Mutating a nanobody against ribosomal protein bL17

The target is large ribosomal subunit protein bL17 from Rubrobacter xylanophilus.

Target sequence: MRHAKRGRKLGRDAAHRNLMLGTMAGQLITHGRIKTTEAKAKELRGVVDRLINIAKRDDLHARRQAVKVLKDKRVVRHLFEEVAPDLDDRTSGYTRILKLGPRQGDGAEQVYLELVNHRVE

Starting nanobody, numbered sequentially along the chain: QVQLVESGGGMVQPGGSLRLSCAASGFTFRRHWMSWVRRAPGKGPEWVSYIKSYDGETLYADSVKGRFTISRDNAKNTLYLQMNSLKPEDTALYYCARINYRTREPKYWGQGTQVTVSS

Predicted complex (target, then binder):
């Protein structure tokens, strides 16, 4: 009767997805905007929101947490020293999605995902 | 709430010096890029200088390079502009600004402090 605590998640699949999301987050943080599908943008938004919230505390522990996701210390430095401070007036809503229409072929909705401080409002 | 209060302006003869101050509150000053912007009579705003937050790197408009020095005291939440060898064309209302690191555009600024350079 009990829910079997079962179902093996393949660690390799999760690791590949986490690496992809970390790489995409790094690109967004570095460039302020990326082009992707709407589905990927929505997933990435959660990762980026968490990173920005981590970066509101500038201490060694917070920087180490961000490195685990972003891997690249130069990207982490940029996040902590430039991007996140400019967003400290917000507690959420750090990104926006700008729809570009469906792409040829599979019709997937293309979007820009951008940091709200990518341009002056 | 973010507040920036400029002071230290006044009248000075050409060749003179002034030191402007900007008291900042309502945000974590040490983490933000800061700038001085000026508005001369009948003209639009002109960027003067900025200073980065962490490494303290500075940049100056060509018109003031070598004469003006931007600095900050993170312990006092204060931005400074040391202005030497002042010229009549430096006459303007000087604003302290917190700027967007990517675009350098002001997000917040104060009421300004008047600098008048005349014989």
């Amino acid at each position: 009767m009990r829910h079997a605590k079962r179902g093996r998640k393949l660690g390799r699949d999760a690791a590949h997805r986490n690496l992809m999301l970390g790489t995409m987050a790094g690109q967004l943080i570095t460039h302020g905007r990326i082009k992707t599908t709407e589905a990927k943008a929505k997933e990435l938004r959660g990762v980026v929101d968490r990173l920005i919230n981590i970066a509101k505390r500038d201490d060694l522990h917070a920087r180490r947490q961000a490195v685990k996701v972003l891997k690249d210390k130069r990207v982490v430095r940029h996040l902590f020293e430039e991007v996140a401070p400019d967003l400290d007036d917000r507690t959420s809503g750090y990104t926006r999605i700008l729809k570009l229409g469906p792409r040829q072929g599979d019709g997937a909705e293309q979007v820009y995902l951008e940091l709200v401080n990518h341009r002056v409002e | 709430q973010v507040q920036l209060v400029e002071s230290g302006g006044g009248m000075v003869q050409p060749g003179g010096s002034l030191r402007l101050s900007c008291a900042a509150s309502g945000f974590t000053f040490r983490r933000h890029w800061m700038s001085w912007v000026r508005r001369a009579p009948g003209k639009g705003p002109e960027w003067v200088s900025y200073i980065k937050s962490y490494d303290g790197e500075t940049l100056y408009a060509d018109s003031v390079k070598g004469r003006f020095t931007i600095s900050r005291d993170n312990a006092k939440n204060t931005l400074y502009l040391q202005m030497n060898s002042l010229k009549p064309e430096d006459t303007a209302l000087y604003y302290c600004a917190r700027i967007n690191y990517r675009t350098r555009e002001p997000k917040y600024w104060g009421q300004g402090t008047q600098v008048t350079v005349s014989s």

All structures and binding outcomes here are computed predictions rather than measurements.

Consider the binder mutations H32→R + R98→Y + K107→Y, which are predicted to worsen binding greatly. Originally, H32 in CDR1 rests on target P85 and hydrogen-bonds to target D88. In CDR3, R98 forms a salt bridge with target D89, while K107 grazes the same acidic patch. The mutant cannot be placed reliably on the target, and the three effects cannot be separated. The starting sequence remains the working design.

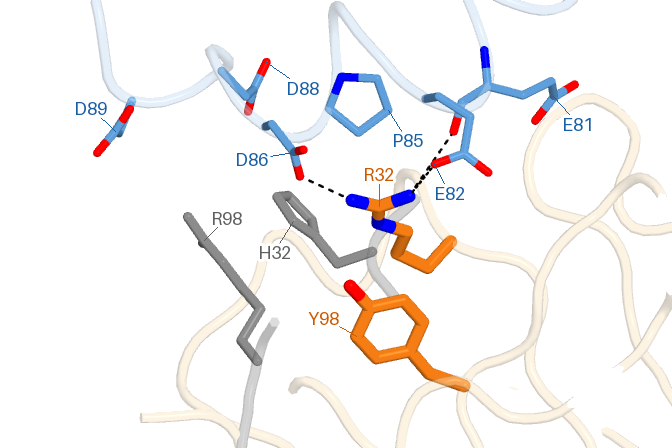
H32→R + R98→Y near target P85, D88 and D89, with old side chains gray, new ones orange and target residues blue. In every panel, a dashed line is a polar contact in that particular model; the text goes by what most predictions agree on, which may be fewer bonds.

With R102→V in place, predicted binding is about the same. In CDR3, arginine bonds to the backbone of target H31 and lies against target H118. Valine instead touches target R119 and bonds through its backbone to target D86. Binder Y101 gains hydrogen bonds while S53 and N100 lose theirs, so the changes may cancel. The mutation is not kept.

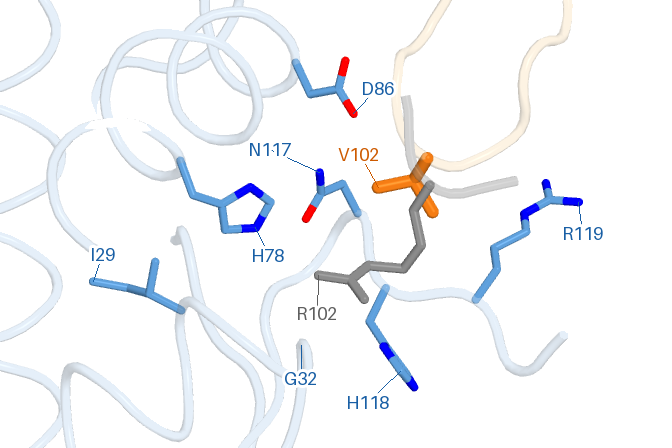
R102→V beside target D86, H118 and R119.

R102→W is expected to improve binding. Tryptophan gives up arginine's hydrogen bond but spreads across target T30, H31, G32, V83, L115, N117 and H118, and binder Y101 gains bonds to target E82 and D86. The broad indole ring probably helps by burying more surface. This mutant becomes the working design.

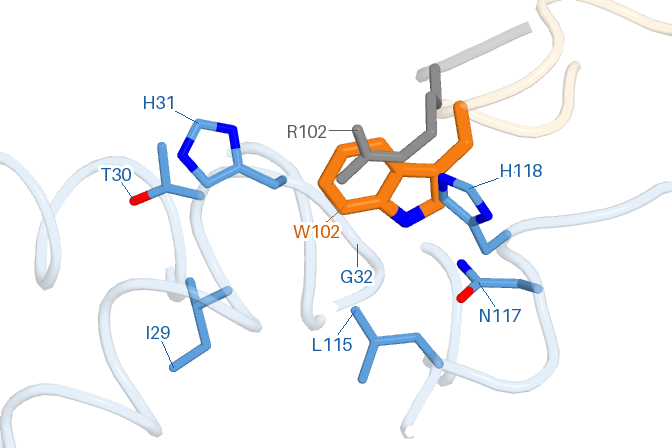
R102→W among target H31, G32, L115, N117 and H118.

Consider Y54→W, which sharply worsens predicted binding. The CDR2 tyrosine leans on target E81 and hydrogen-bonds to target D58. Tryptophan retains only the E81 contact, suggesting that aromatic bulk cannot replace a hydroxyl positioned to meet a carboxylate.

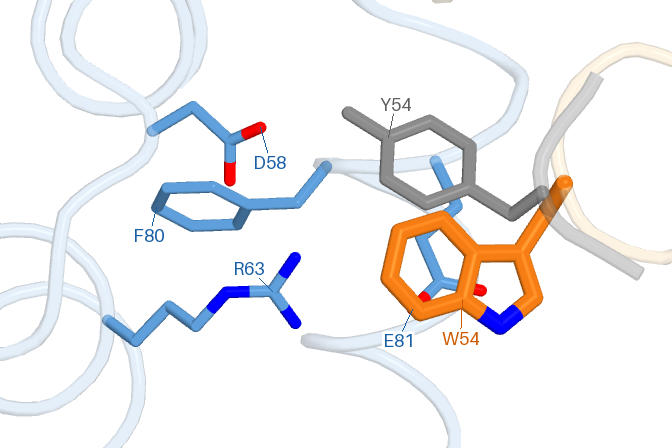
Y54→W beside target D58 and E81.

With I99→H + Y101→H + T103→I in place, the binder is modelled to bind far worse. Position 99 stays at the fringe of target D86. Histidine at 101 gains a bond to D86 but loses tyrosine's contact with target H78 and its bond to target E82. Isoleucine gives up threonine's contacts with target R119 and V120. Either set of losses could matter.

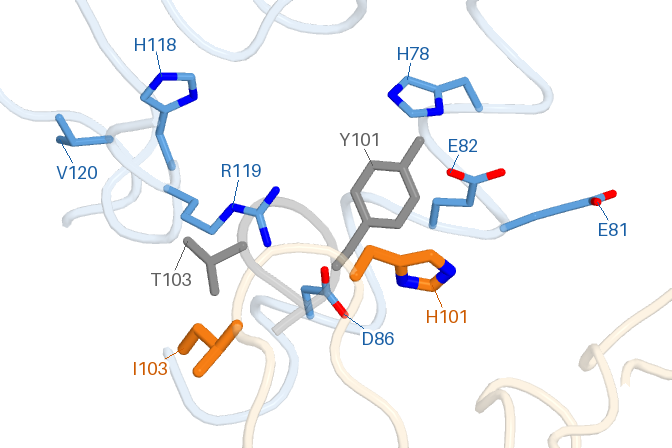
Y101→H + T103→I near target H78, E82, D86, R119 and V120.

Y54→N is expected to weaken binding. Asparagine can donate hydrogen bonds, but it holds neither target D58 nor E81, probably because it is too short. Together with the tryptophan result, this suggests that the site needs both tyrosine's reach and its polar tip.

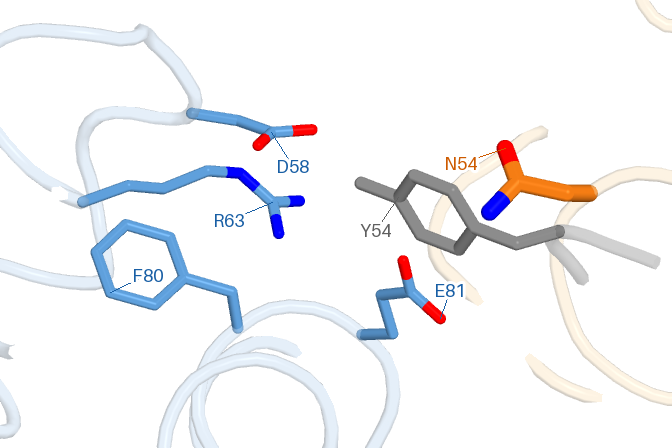
Y54→N beside target D58 and E81.

Consider H32→L, which leaves predicted binding largely alone. Histidine in the working design touches target P85 and bonds to its backbone, whereas leucine simply rests against P85 and D86. Binder R98 shifts its salt bridge from target D89 to D86, so the acidic patch seems to offer alternative partners. The working design keeps histidine.

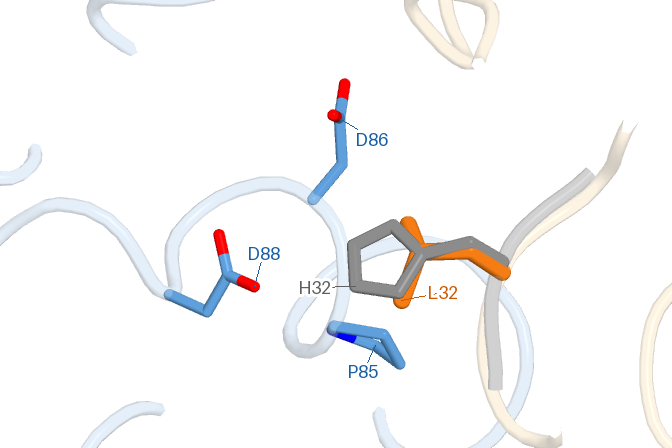
H32→L near target P85, D86 and D88.

With T28→F in place, the binder is predicted to bind less well. Both threonine and phenylalanine only brush target D88 from CDR1, so the contacts do not explain the decline.

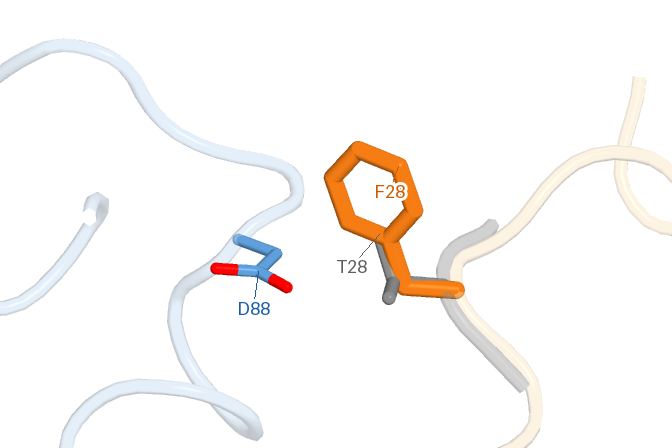
T28→F near target D88.

R31→Y + N100→F + Y108→D is expected to weaken binding greatly. Binder R31 hydrogen-bonds to the backbone of target A55, K56 and F80, whereas tyrosine merely lies against target D58 and P85. Phenylalanine at 100 trades a bond to the backbone of target N117 for packing. Aspartate at 108 loses tyrosine's bond to target D89 and brings negative charge toward an acidic surface. Each is a plausible cost, though none is isolated.

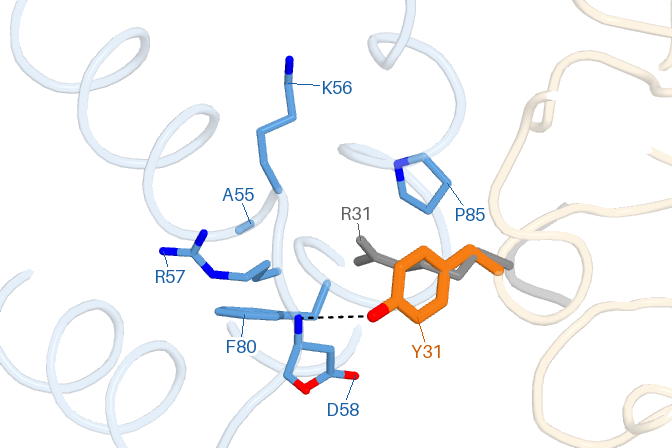
R31→Y among target A55, K56, D58, F80 and P85.

Consider Y101→R, which makes computed binding much worse. Tyrosine fits against target H78, E82 and D86, bonding to both acids. Arginine might seem a natural partner for them, yet the mutant has no dependable binding position. Complementary charge is apparently not enough here.

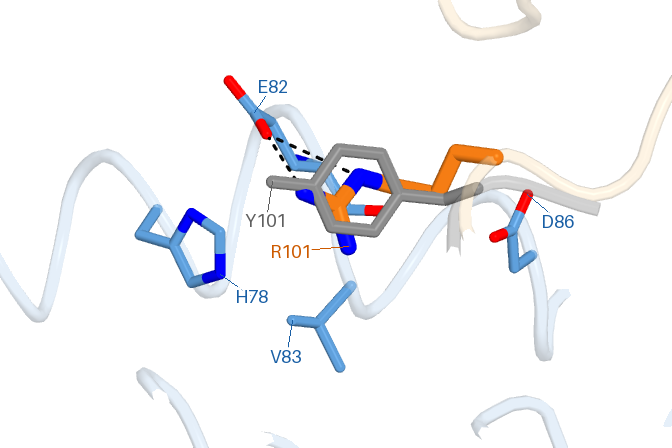
Y101→R near target H78, E82 and D86.

With D55→S + N100→Y + Y101→S in place, the binder is predicted to bind better. Binder position 55 makes no lasting contact before or after. Tyrosine at 100 exchanges the bond to target N117 for packing against target D86. Serine at 101 leaves target H78 but bonds to the backbone of target E82, and to D86 through both its side chain and its backbone. Binder K107 also engages target D86 and D88. A small hydroxyl may let the loop settle closer, although the credit belongs to the set. All three mutations join W102 in the working design.

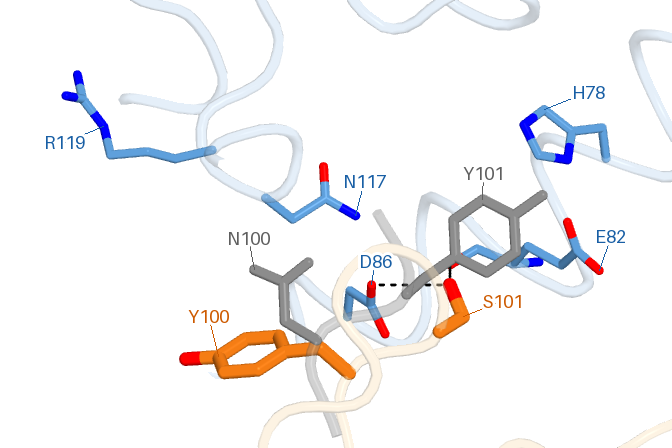
N100→Y + Y101→S near target H78, E82, D86 and N117.

R98→L + Y100→G + W102→Y is expected to weaken binding. Leucine removes the salt bridge that R98 now makes with target D88, and glycine scarcely reaches target D86. Tyrosine at 102 covers less of the target than tryptophan, though it adds a backbone bond to D86. Binder K107 also loses its salt bridges, so poorer charge pairing may contribute.

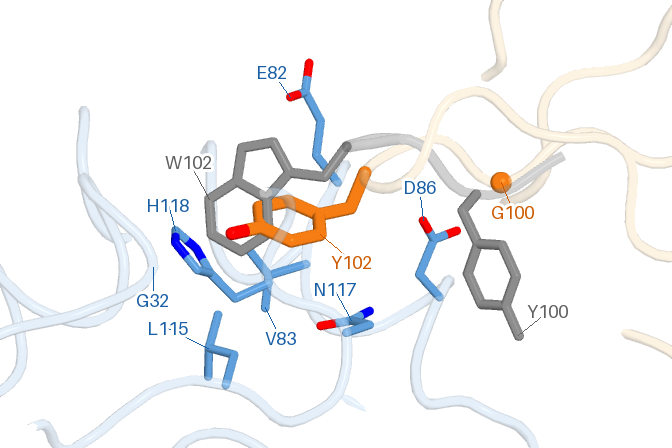
Y100→G + W102→Y near target V83, D86, L115 and N117.

Consider W102→V, which improves predicted binding. Tryptophan's broad packing, including target H31, V83, L115 and H118, gives way to a bond from the binder backbone to target D86. In the starting sequence, valine made little difference while tryptophan helped. The reversal suggests that, beside Y100 and S101, backbone placement matters more than buried surface. V102 enters the working design.

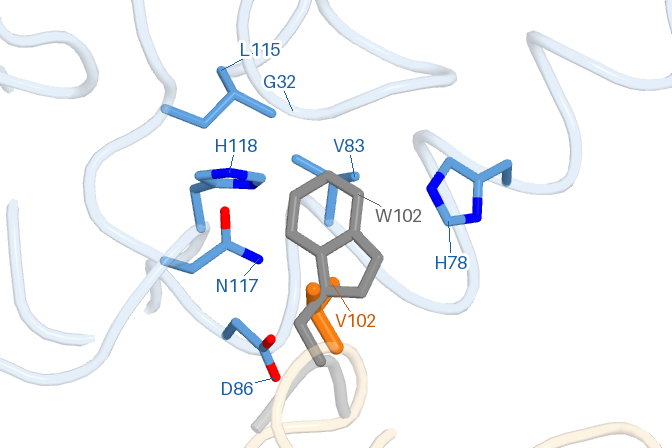
W102→V near target V83, D86, L115 and H118.

With R31→V + R98→H + K107→N in place, modelled binding is far worse. The mutations remove the arginine that grips the backbone of target A55, K56 and F80, along with the charges paired with target D88 and D89. No reliable complex emerges, so the new contacts are unknown.

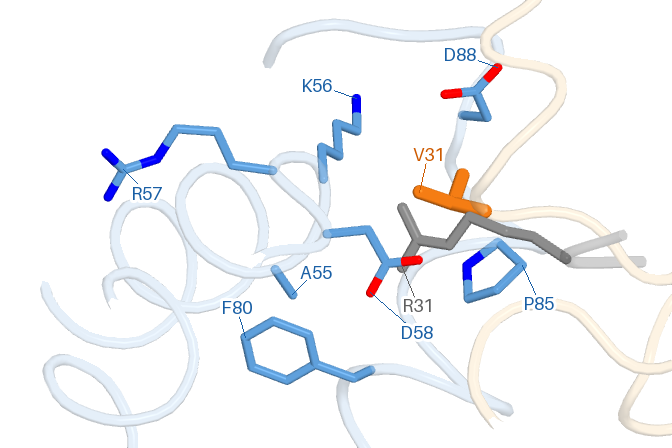
R31→V near target A55, K56, F80 and P85.

F27→G + S53→F + I99→L is expected to weaken binding severely. The original residues only skim target D88, E81 and D86, respectively, and only the last contact survives. Binder S101 also loses its bond to the backbone of target E82. Removing one ring and adding another may reshape the loops, but the direct contacts explain little.

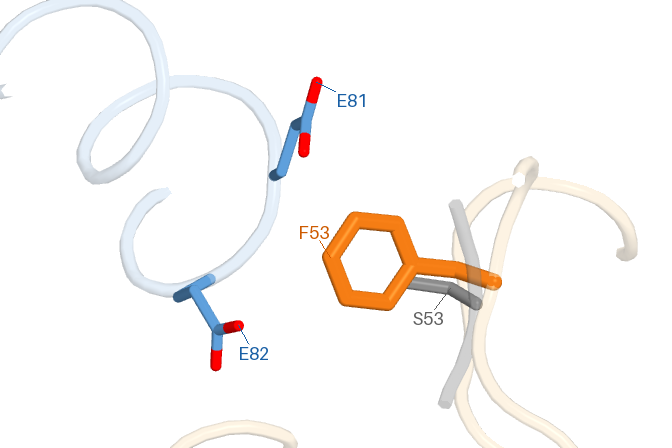
S53→F beside target E81 and E82.

Consider R31→L, which is predicted to worsen binding greatly. Leucine's side chain cannot replace arginine's hydrogen bonds to target A55, K56 and F80, and the binder's placement becomes uncertain. This single mutation supports the inference that R31 is an anchor.

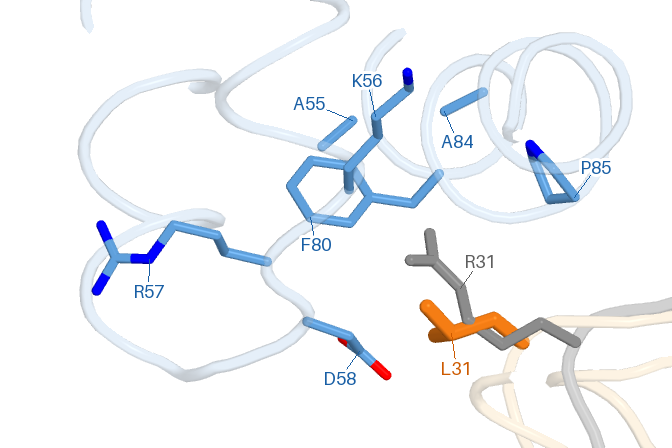
R31→L near target A55, K56, F80 and P85.

The best design carries D55→S + N100→Y + Y101→S + R102→V and is predicted to bind far better than the starting nanobody, with a confidently modelled interface.

Final sequence: QVQLVESGGGMVQPGGSLRLSCAASGFTFRRHWMSWVRRAPGKGPEWVSYIKSYSGETLYADSVKGRFTISRDNAKNTLYLQMNSLKPEDTALYYCARIYSVTREPKYWGQGTQVTVSS

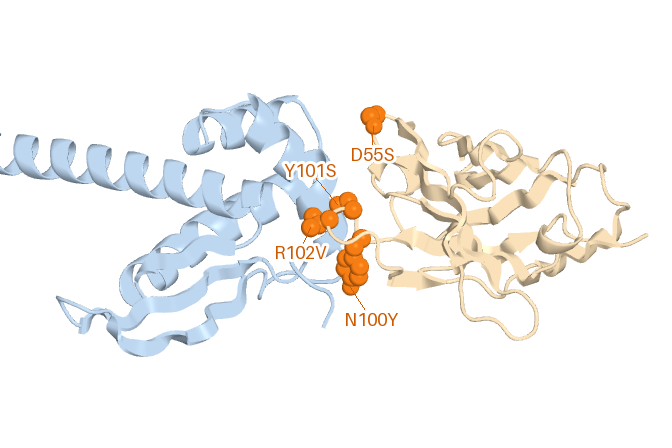
The final complex, with the target pale blue, the binder pale orange and the side chains from D55→S + N100→Y + Y101→S + R102→V as orange spheres.

The predictions favor a binder that meets this acidic surface with well-placed hydrogen-bond donors and positive charges. They favor arginine at binder position 31 for the backbone of target A55, K56 and F80, and tyrosine at 54 for target D58 and E81. Position 32 accepts histidine or leucine against target P85. Binder R98 and K107 pair with target D88 and D89 and appear worth keeping, although they are changed only in combinations.

At the CDR3 tip, the favored set is tyrosine at 100, serine at 101 and valine at 102, all gathered around target D86. Tryptophan is preferred at 102 only in the earlier sequence with N100 and Y101. The predictions argue against hydrophobic replacements for R31, tryptophan or asparagine at 54, arginine at 101 and phenylalanine at 28.